Side-chain recognition between an antibody Fv and a phage SGNH hydrolase domain protein

The target was an SGNH hydrolase domain-containing protein from an uncultured Caudovirales phage, and the sequence used may represent a single domain of it.

Target sequence: MLECLIVGDSIAVGTSNVKMECESYAKSGINSSNWNKKYKDVNLKSEVVIISLGSNDYKGIDTEKEIKLLRNKVKASRVYWILPAIKPHVQDIVKKVAEENGDIILPITRLQKDGIHPSWAGYKELAEKAK

Starting antibody Fv: VH: QVQLVESGGNVVQPGRSLRLSCTASGFTSKYSQEHWVRQAPDKGLEWVAIIFQKGDQEFYADSVKGRFTISRDNSKDTLYLQMNSLRAEDTAVYYCAKTPKLSGDHFTMDVWGQGTTVTVSS VL: DIQMTQSPSTLSASVGDRVTITCRASQSVKNYLAWYQQKPGKAPKLLIYKASTLESGVPSRFSGSGSGTEFTLTISGLQPDDFATYYCQQGFDTATFGQGTKVEIK

Predicted starting complex, target first:
């Protein structure tokens, strides 16, 4: 049984760089649809699962469908969603899916100048809160 | 028996470029954060840059941002520092340093090279 | 940038003395603080990480304490081998070294 698993986009990559005890399935720039395609055969069983997806989703992607597909495969005691710092529609979808599954939302409290990615300290805070 | 060896230090004129290398042995670099740290003559240590274990994320000190680029070639276990638009205040011994791959939340530099000297003068 | 200020800049002490070096951060760095020893012509050596955890192989006369914005390195029973310059380093947001403390034995 894995203790910790991190999945998603560049924010998941950055979080895994700080929370090194977690296995990771993450790729910079990936959208939720392509994540599901690329990692369709990965076993998502872990004590803790941390998810960051949606920041790279464009209008043609059904973000809710894609992240529900991922979430339905997850078997974990605790699931954390890193809330995207952009795209209010995506933020609302992530909150909804988290609430429906009893999952925990982690907001990004320290951002780089791009307004998208956590700062170095922001990644450490995410890693510390995702117990 | 982990060793880091820097190379590429030289004497160059202001405005020129230089690339430093750091080769690791006895340790796989793809699972550790790697840093460049410099020390001007008779001065203290100054952190320069970090690259994370997957080579996918970097941070820089404000003094070098936009001029220096940290990178890594995992096939050669070699860390690089590309230094452009060099200035006199970049004159220093440059060290590469690593964090242990199994130390979650570690920000420390427990393995250091011996340094390579860069001199920027007219 | 988080600024790290060490005091004193230079310290003179005798073998056997208890030596204390302080490091102040301009904002909280939690426990993301390390201490290094550097001898002339050599690379720095890690002594303490996470503010108070002694690195393997470092003599037990070295100890660290503090959290947040104020930290100390203590050498109890100073030895001739401890003549060196000591640096604190925060790693909470990027990395920043203090300006160093030179320990002179006399």
């Amino acid at each position: 049984m894995l203790e910790c698993l991190i999945v998603g986009d560049s924010i998941a990559v950055g979080t895994s760089n700080v929370k090194m005890e977690c296995e990771s399935y993450a790729k910079s720039g990936i959208n939720s649809s392509n994540w599901n395609k690329k990692y369709k055969d990965v076993n998502l069983k872990s004590e803790v699962v941390i998810i960051s997806l949606g920041s790279n989703d464009y209008k043609g992607i059904d973000t809710e469908k894609e992240i529900k597909l991922l979430r339905n495969k997850v078997k974990a005691s605790r699931v954390y969603w890193i809330l995207p710092a952009i795209k209010p529609h995506v933020q609302d979808i992530v909150k909804k899916v988290a609430e429906e599954n009893g999952d925990i939302i982690l907001p990004i409290t320290r951002l780089q100048k791009d307004g998208i990615h956590p700062s170095w300290a922001g990644y450490k805070e995410l890693a510390e809160k995702a117990k | 028996q982990v060793q880091l060896v820097e190379s590429g230090g030289n004497v160059v004129q202001p405005g020129r470029s230089l690339r430093l290398s750091c080769t690791a042995s006895g340790f796989t670099s793809k699972y550790s954060q790697e840093h460049w740290v410099r020390q001007a003559p008779d001065k203290g240590l100054e952190w320069v840059a970090i690259i994370f274990q997957k080579g996918d994320q970097e941070f820089y000190a404000d003094s070098v941002k936009g001029r220096f680029t940290i990178s890594r070639d995992n096939s050669k276990d070699t860390l690089y520092l590309q230094m452009n638009s060099l200035r006199a205040e970049d004159t220093a011994v440059y060290y590469c340093a690593k964090t242990p791959k199994l130390s979650g939340d570690h920000f420390t530099m427990d393995v250091w090279g011996q340094g390579t000297t860069v001199t920027v003068s007219s | 940038d988080i600024q790290m200020t060490q005091s004193p800049s230079t310290l003179s002490a005798s073998v056997g003395d208890r030596v204390t070096i302080t490091c102040r951060a301009s904002q909280s760095v939690k426990n993301y603080l390390a201490w290094y020893q550097q001898k002339p012509g050599k690379a720095p050596k890690l002594l303490i990480y996470k503010a108070s955890t002694l690195e393997s192989g470092v003599p037990s006369r070295f100890s660290g304490s503090g959290s947040g914005t104020e930290f100390t390195l203590t050498i109890s029973g100073l030895q001739p081998d401890d003549f060196a310059t000591y640096y604190c380093q925060q790693g909470f947001d990027t990395a920043t070294f203090g300006q160093g403390t030179k320990v002179e034995i006399k």

The site was largely helical and drew mainly on two stretches of the target, one around V13, S16 and N17, the other running from S119 through W120 and K124 to E128. Antibody residues carry the prefix H: (heavy chain) or L: (light chain) and are numbered sequentially along each chain, not by an antibody convention; target residues have no prefix. Nothing was measured experimentally, and all structures and binding effects were computational predictions.

In the starting model, CDR-H2 lay against N17 and W120, while CDR-L1 and CDR-L3 met A121, K124 and E128. Each mutant was made from the best design up to that point, called the working design, and was compared with it.

Mutant 1. H:S103R, in CDR-H3, was predicted to be tolerated, with binding about unchanged. The serine had only grazed M20, and the longer, positively charged arginine found no lasting partner. Elsewhere, a backbone hydrogen bond appeared between H:D105 and K124, while L:Y32 lost its hydrogen bond to E128. The mutation was not kept.

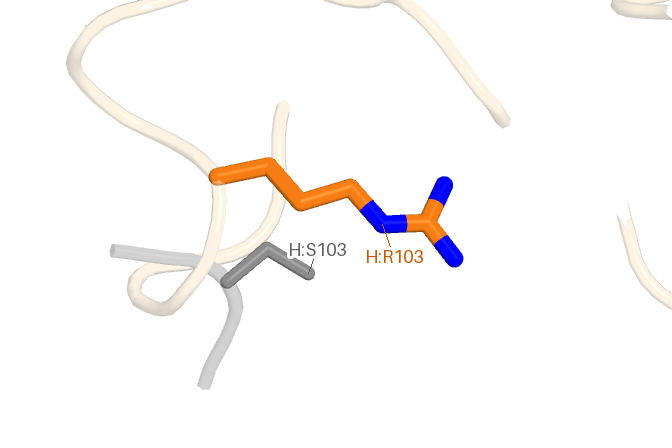
H:S103R, with the old antibody laid onto the new pose and no target residue near enough to draw; close-ups show the old side chain in gray, the new one in orange and target residues in blue. These views use one predicted model apiece and draw its polar contacts as dashes; the text follows the consensus of the predictions, so the two can differ.

Mutant 2. The CDR-H2 mutation H:I50Y was expected neither to help nor to hurt. Tyrosine rested against W120, as isoleucine had. H:F52 exchanged W120 for G14 and Y123, H:Q53 gained a backbone hydrogen bond with N17, and L:D93 lost its bond to the A121 backbone. The larger ring apparently redistributed contacts without net benefit, and isoleucine stayed.

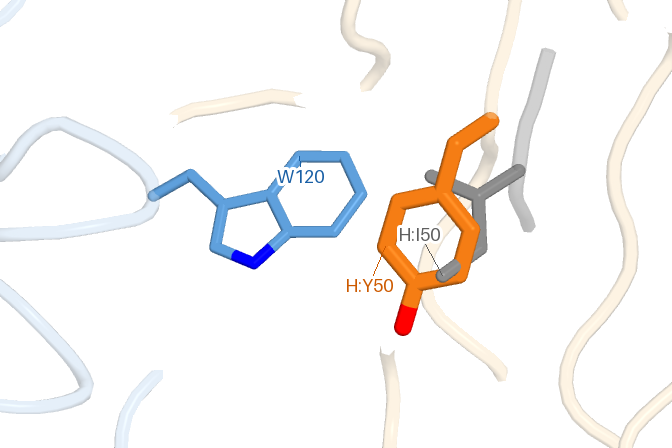
H:I50Y beside target residue W120.

Mutant 3. With H:F52I, also in CDR-H2, the antibody was expected to be a weaker binder. Phenylalanine had touched both N17 and W120, whereas isoleucine reached only N17. A shorter, branched side chain probably could not span the two stretches of the site as a flat ring could. The working design retained phenylalanine.

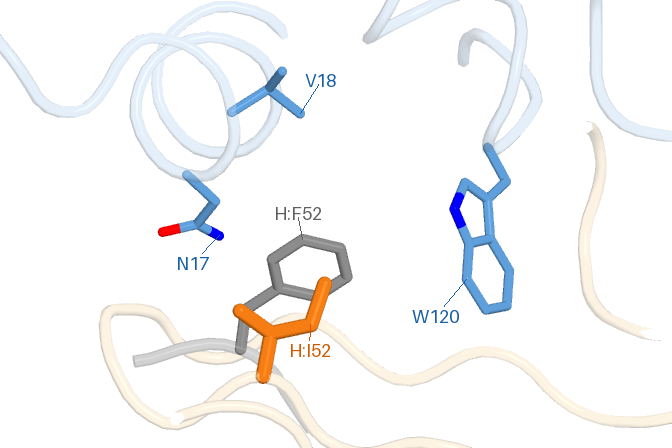
H:F52I with target residues N17, V18 and W120.

Mutant 4. H:Q57L, farther along CDR-H2, was expected to enhance affinity. Glutamine's hydrogen bond to Y123 gave way to leucine packing against G14, N17 and Y123. Because glycine has no side chain, G14 plausibly left room on the helix for a nonpolar group to settle beside the tyrosine ring. Framework residue H:W47 also met W120, and H:K54 gained packing and a backbone hydrogen bond with N17, although H:F52 left W120 and the salt bridge from L:K30 to E128 was lost. This mutant became the working design.

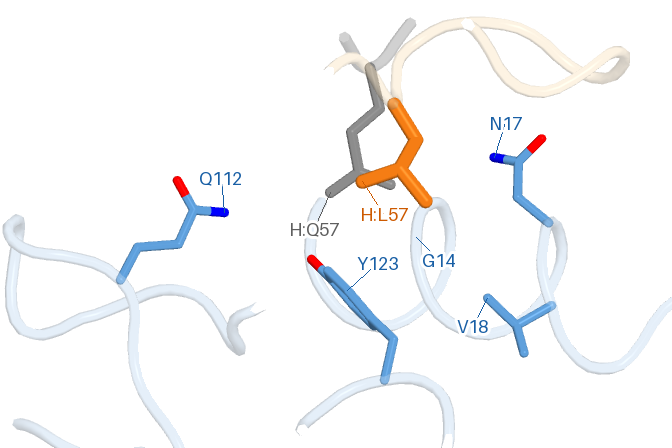
H:Q57L among target residues G14, N17, V18, Q112 and Y123.

Mutant 5. In CDR-L3, L:T94G left predicted affinity about the same. Threonine had leaned on W120, which glycine hardly reached, while H:F52 regained its contact with that tryptophan. Either the threonine contributed little or the two changes offset each other. The mutation was not carried forward.

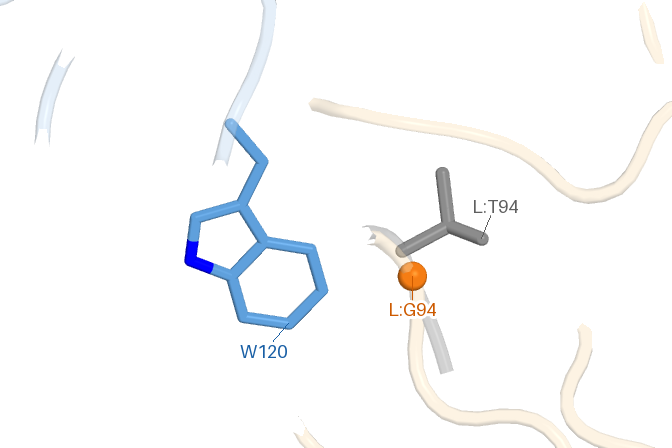
L:T94G near target residue W120.

Mutant 6. The neighboring mutation L:D93E was predicted to be advantageous. Aspartate had rested against A121 and formed hydrogen bonds to the backbone of W120 and A121. Glutamate preserved these interactions and added a hydrogen bond to S119. Backbone NH groups at the start of a helix suit a carboxylate, and the extra methylene probably positioned it better. L:K30 also formed salt bridges with E125 and E128, and H:F52 returned to W120, while H:F59 lost contact with Q112 and L:T94 drew back from W120. L:D93E joined H:Q57L in the working design.

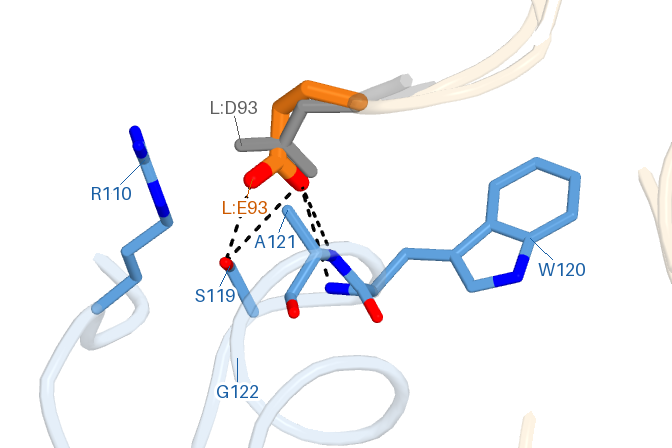
L:D93E with target residues R110, S119, W120, A121 and G122.

Mutant 7. An antibody carrying H:D56H in CDR-H2 was predicted to bind more weakly. Aspartate had made a hydrogen bond to S28, but histidine merely brushed V13 and N17. Renewed packing between L:T94 and W120 did not compensate. The position seemed to suit a small acidic group better than a ring, and aspartate was retained.

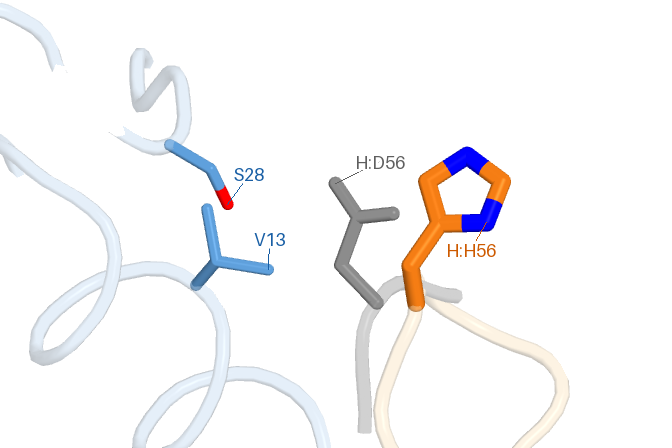
H:D56H with target residues V13 and S28.

Mutant 8. H:F52Y, which added a hydroxyl to the CDR-H2 ring, was expected to help. Tyrosine kept the packing against N17 and W120, extended it to V18, and formed a hydrogen bond with W120. The bond between H:D56 and S28 disappeared. Taken with the isoleucine mutant, this suggested that an aromatic ring supplied the reach across the site and that a polar tip secured it further. The working design took up the mutation.

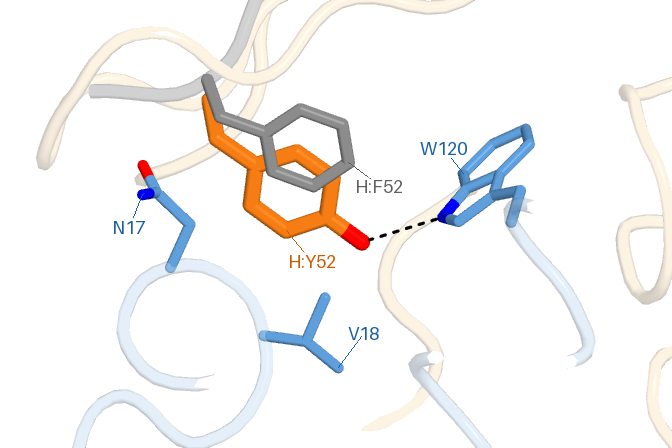
H:F52Y alongside target residues N17, V18 and W120.

Mutant 9. L:A95G, in CDR-L3, was predicted to be severely damaging. The alanine had sat against W120, and with glycine the antibody could not be placed reliably on the target, so no new contacts could be read. Removing the methyl group may have both opened a gap beside the tryptophan and loosened the loop. Alanine stayed.

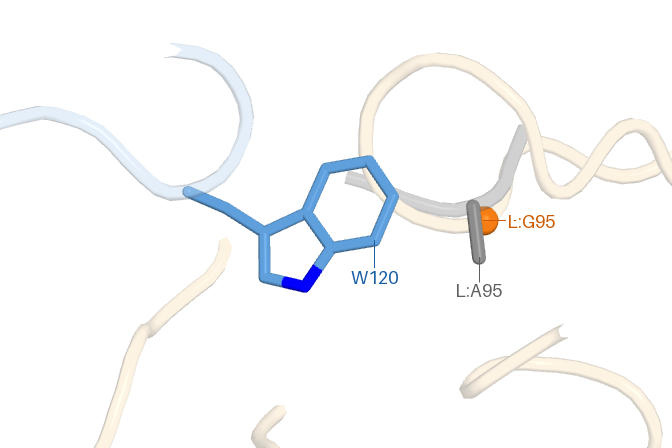
L:A95G and target residue W120.

Mutant 10. Introducing L:G91N into the same loop was expected to reduce affinity. The backbone hydrogen bond with K124 survived, but CDR-H3 contacts shifted: H:F107 met V18 and K124, and H:H106 lost V18. The added side chain made no new target contact of its own and may have crowded the adjacent loop. The working design kept glycine.

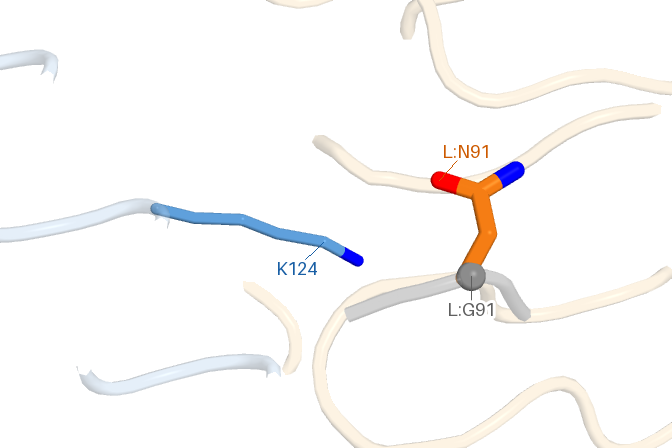
L:G91N beside target residue K124.

Mutant 11. The CDR-H3 mutant H:P100V was expected to be a far weaker binder. Proline had made no persistent contact with the target, and the valine mutant gave no trustworthy model of the complex, so contacts did not explain the loss. Proline restricts the backbone and may have held the loop in a shape suited to binding. It was left in place.

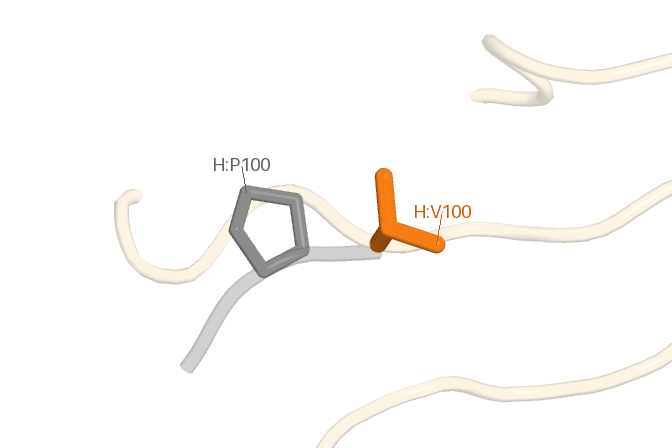
H:P100V, with no target residue close enough to be shown.

Mutant 12. H:D105L, also in CDR-H3, was expected to hurt. Aspartate had lacked a stable target partner, whereas leucine lay against K124. H:K101 additionally reached M20, but H:H106 again lost V18. The new packing may have come at the cost of a disturbed loop, or of a useful negative charge near K124. The mutation was set aside.

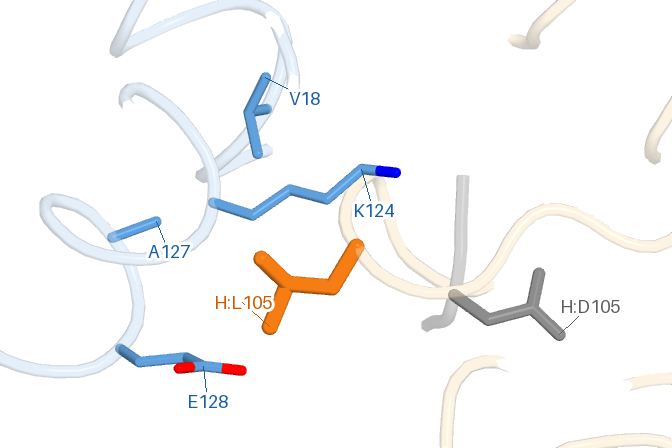
H:D105L with target residues V18, K124, A127 and E128, the old antibody laid onto the new pose.

Mutant 13. L:T94G, tried again now that L:D93E and H:F52Y were present, was predicted to be tolerated without gain. In this background, threonine and glycine alike only skimmed W120, consistent with a side chain that contributed little to the interface. The working design was unchanged.

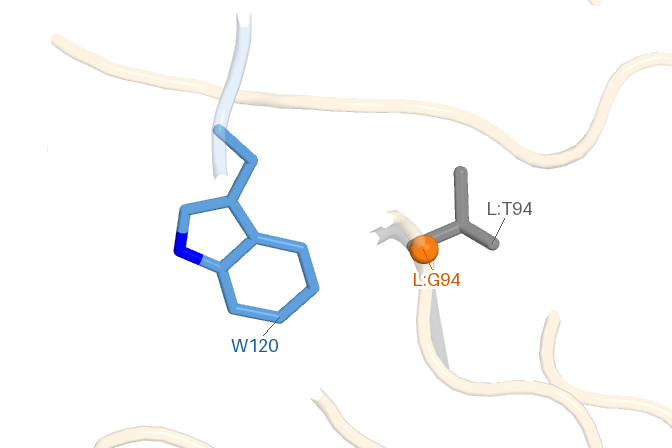
L:T94G in the later background, with target residue W120.

Mutant 14. With H:D56Y in CDR-H2, the antibody was predicted to bind more weakly. Aspartate, no longer bonded to S28, made only glancing contact with V13 and N17, and tyrosine did the same. The contacts therefore did not account for the result. Since histidine had also been unfavorable, small size or negative charge may have mattered more than any particular hydrogen bond. Aspartate remained.

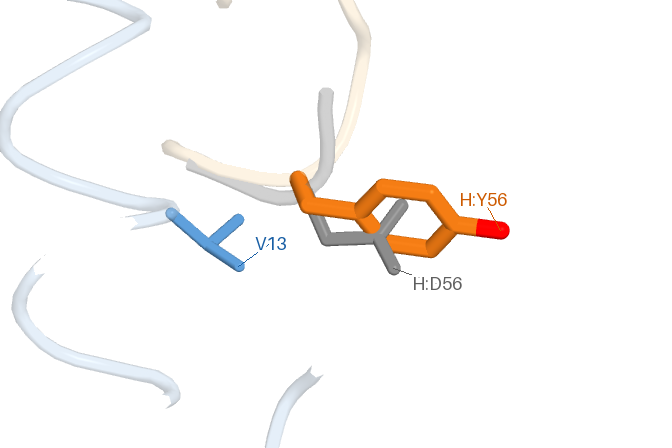
H:D56Y near target residue V13.

The best design overall was mutant 8, which combined H:Q57L, L:D93E and H:F52Y. It was predicted to bind far more tightly than the starting antibody, and its interface was modeled with confidence.

Final design: VH: QVQLVESGGNVVQPGRSLRLSCTASGFTSKYSQEHWVRQAPDKGLEWVAIIYQKGDLEFYADSVKGRFTISRDNSKDTLYLQMNSLRAEDTAVYYCAKTPKLSGDHFTMDVWGQGTTVTVSS VL: DIQMTQSPSTLSASVGDRVTITCRASQSVKNYLAWYQQKPGKAPKLLIYKASTLESGVPSRFSGSGSGTEFTLTISGLQPDDFATYYCQQGFETATFGQGTKVEIK

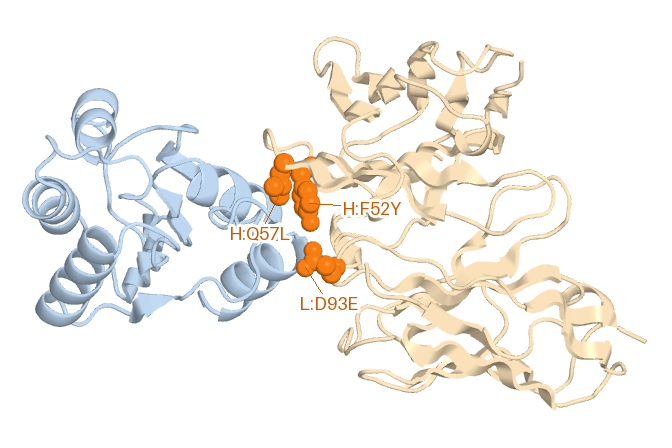
The whole final complex, with the target in pale blue, the antibody in pale orange and the side chains that differ from the start as orange spheres.

The predictions favored a binder that surrounded W120 with aromatic and nonpolar side chains, here H:W47, H:I50, H:Y52, H:F59, H:F107 and L:A95. They also favored residues that joined the two stretches of the site: a hydroxyl-bearing ring at H:52, spanning N17, V18 and W120, and a nonpolar leucine at H:57, against G14, N17 and Y123. On the light chain, the preferred residue at L:93 was glutamate, long enough to engage S119 as well as the backbone of W120 and A121. In the final model, L:K30 complemented the acidic E125 and E128, while L:G91 and L:F92 held K124 through backbone hydrogen bonds.

The predictions argued most strongly against replacing H:P100 with valine or removing the methyl group of L:A95. They also disfavored isoleucine in place of the ring at H:52, rings in place of aspartate at H:56, asparagine at L:91 and leucine at H:105; the last two both cost the contact between H:H106 and V18. The mutations tried at H:50, H:103 and L:94 made little predicted difference. Added contact alone did not ensure higher predicted affinity, and some residues that scarcely met the target were still worth preserving.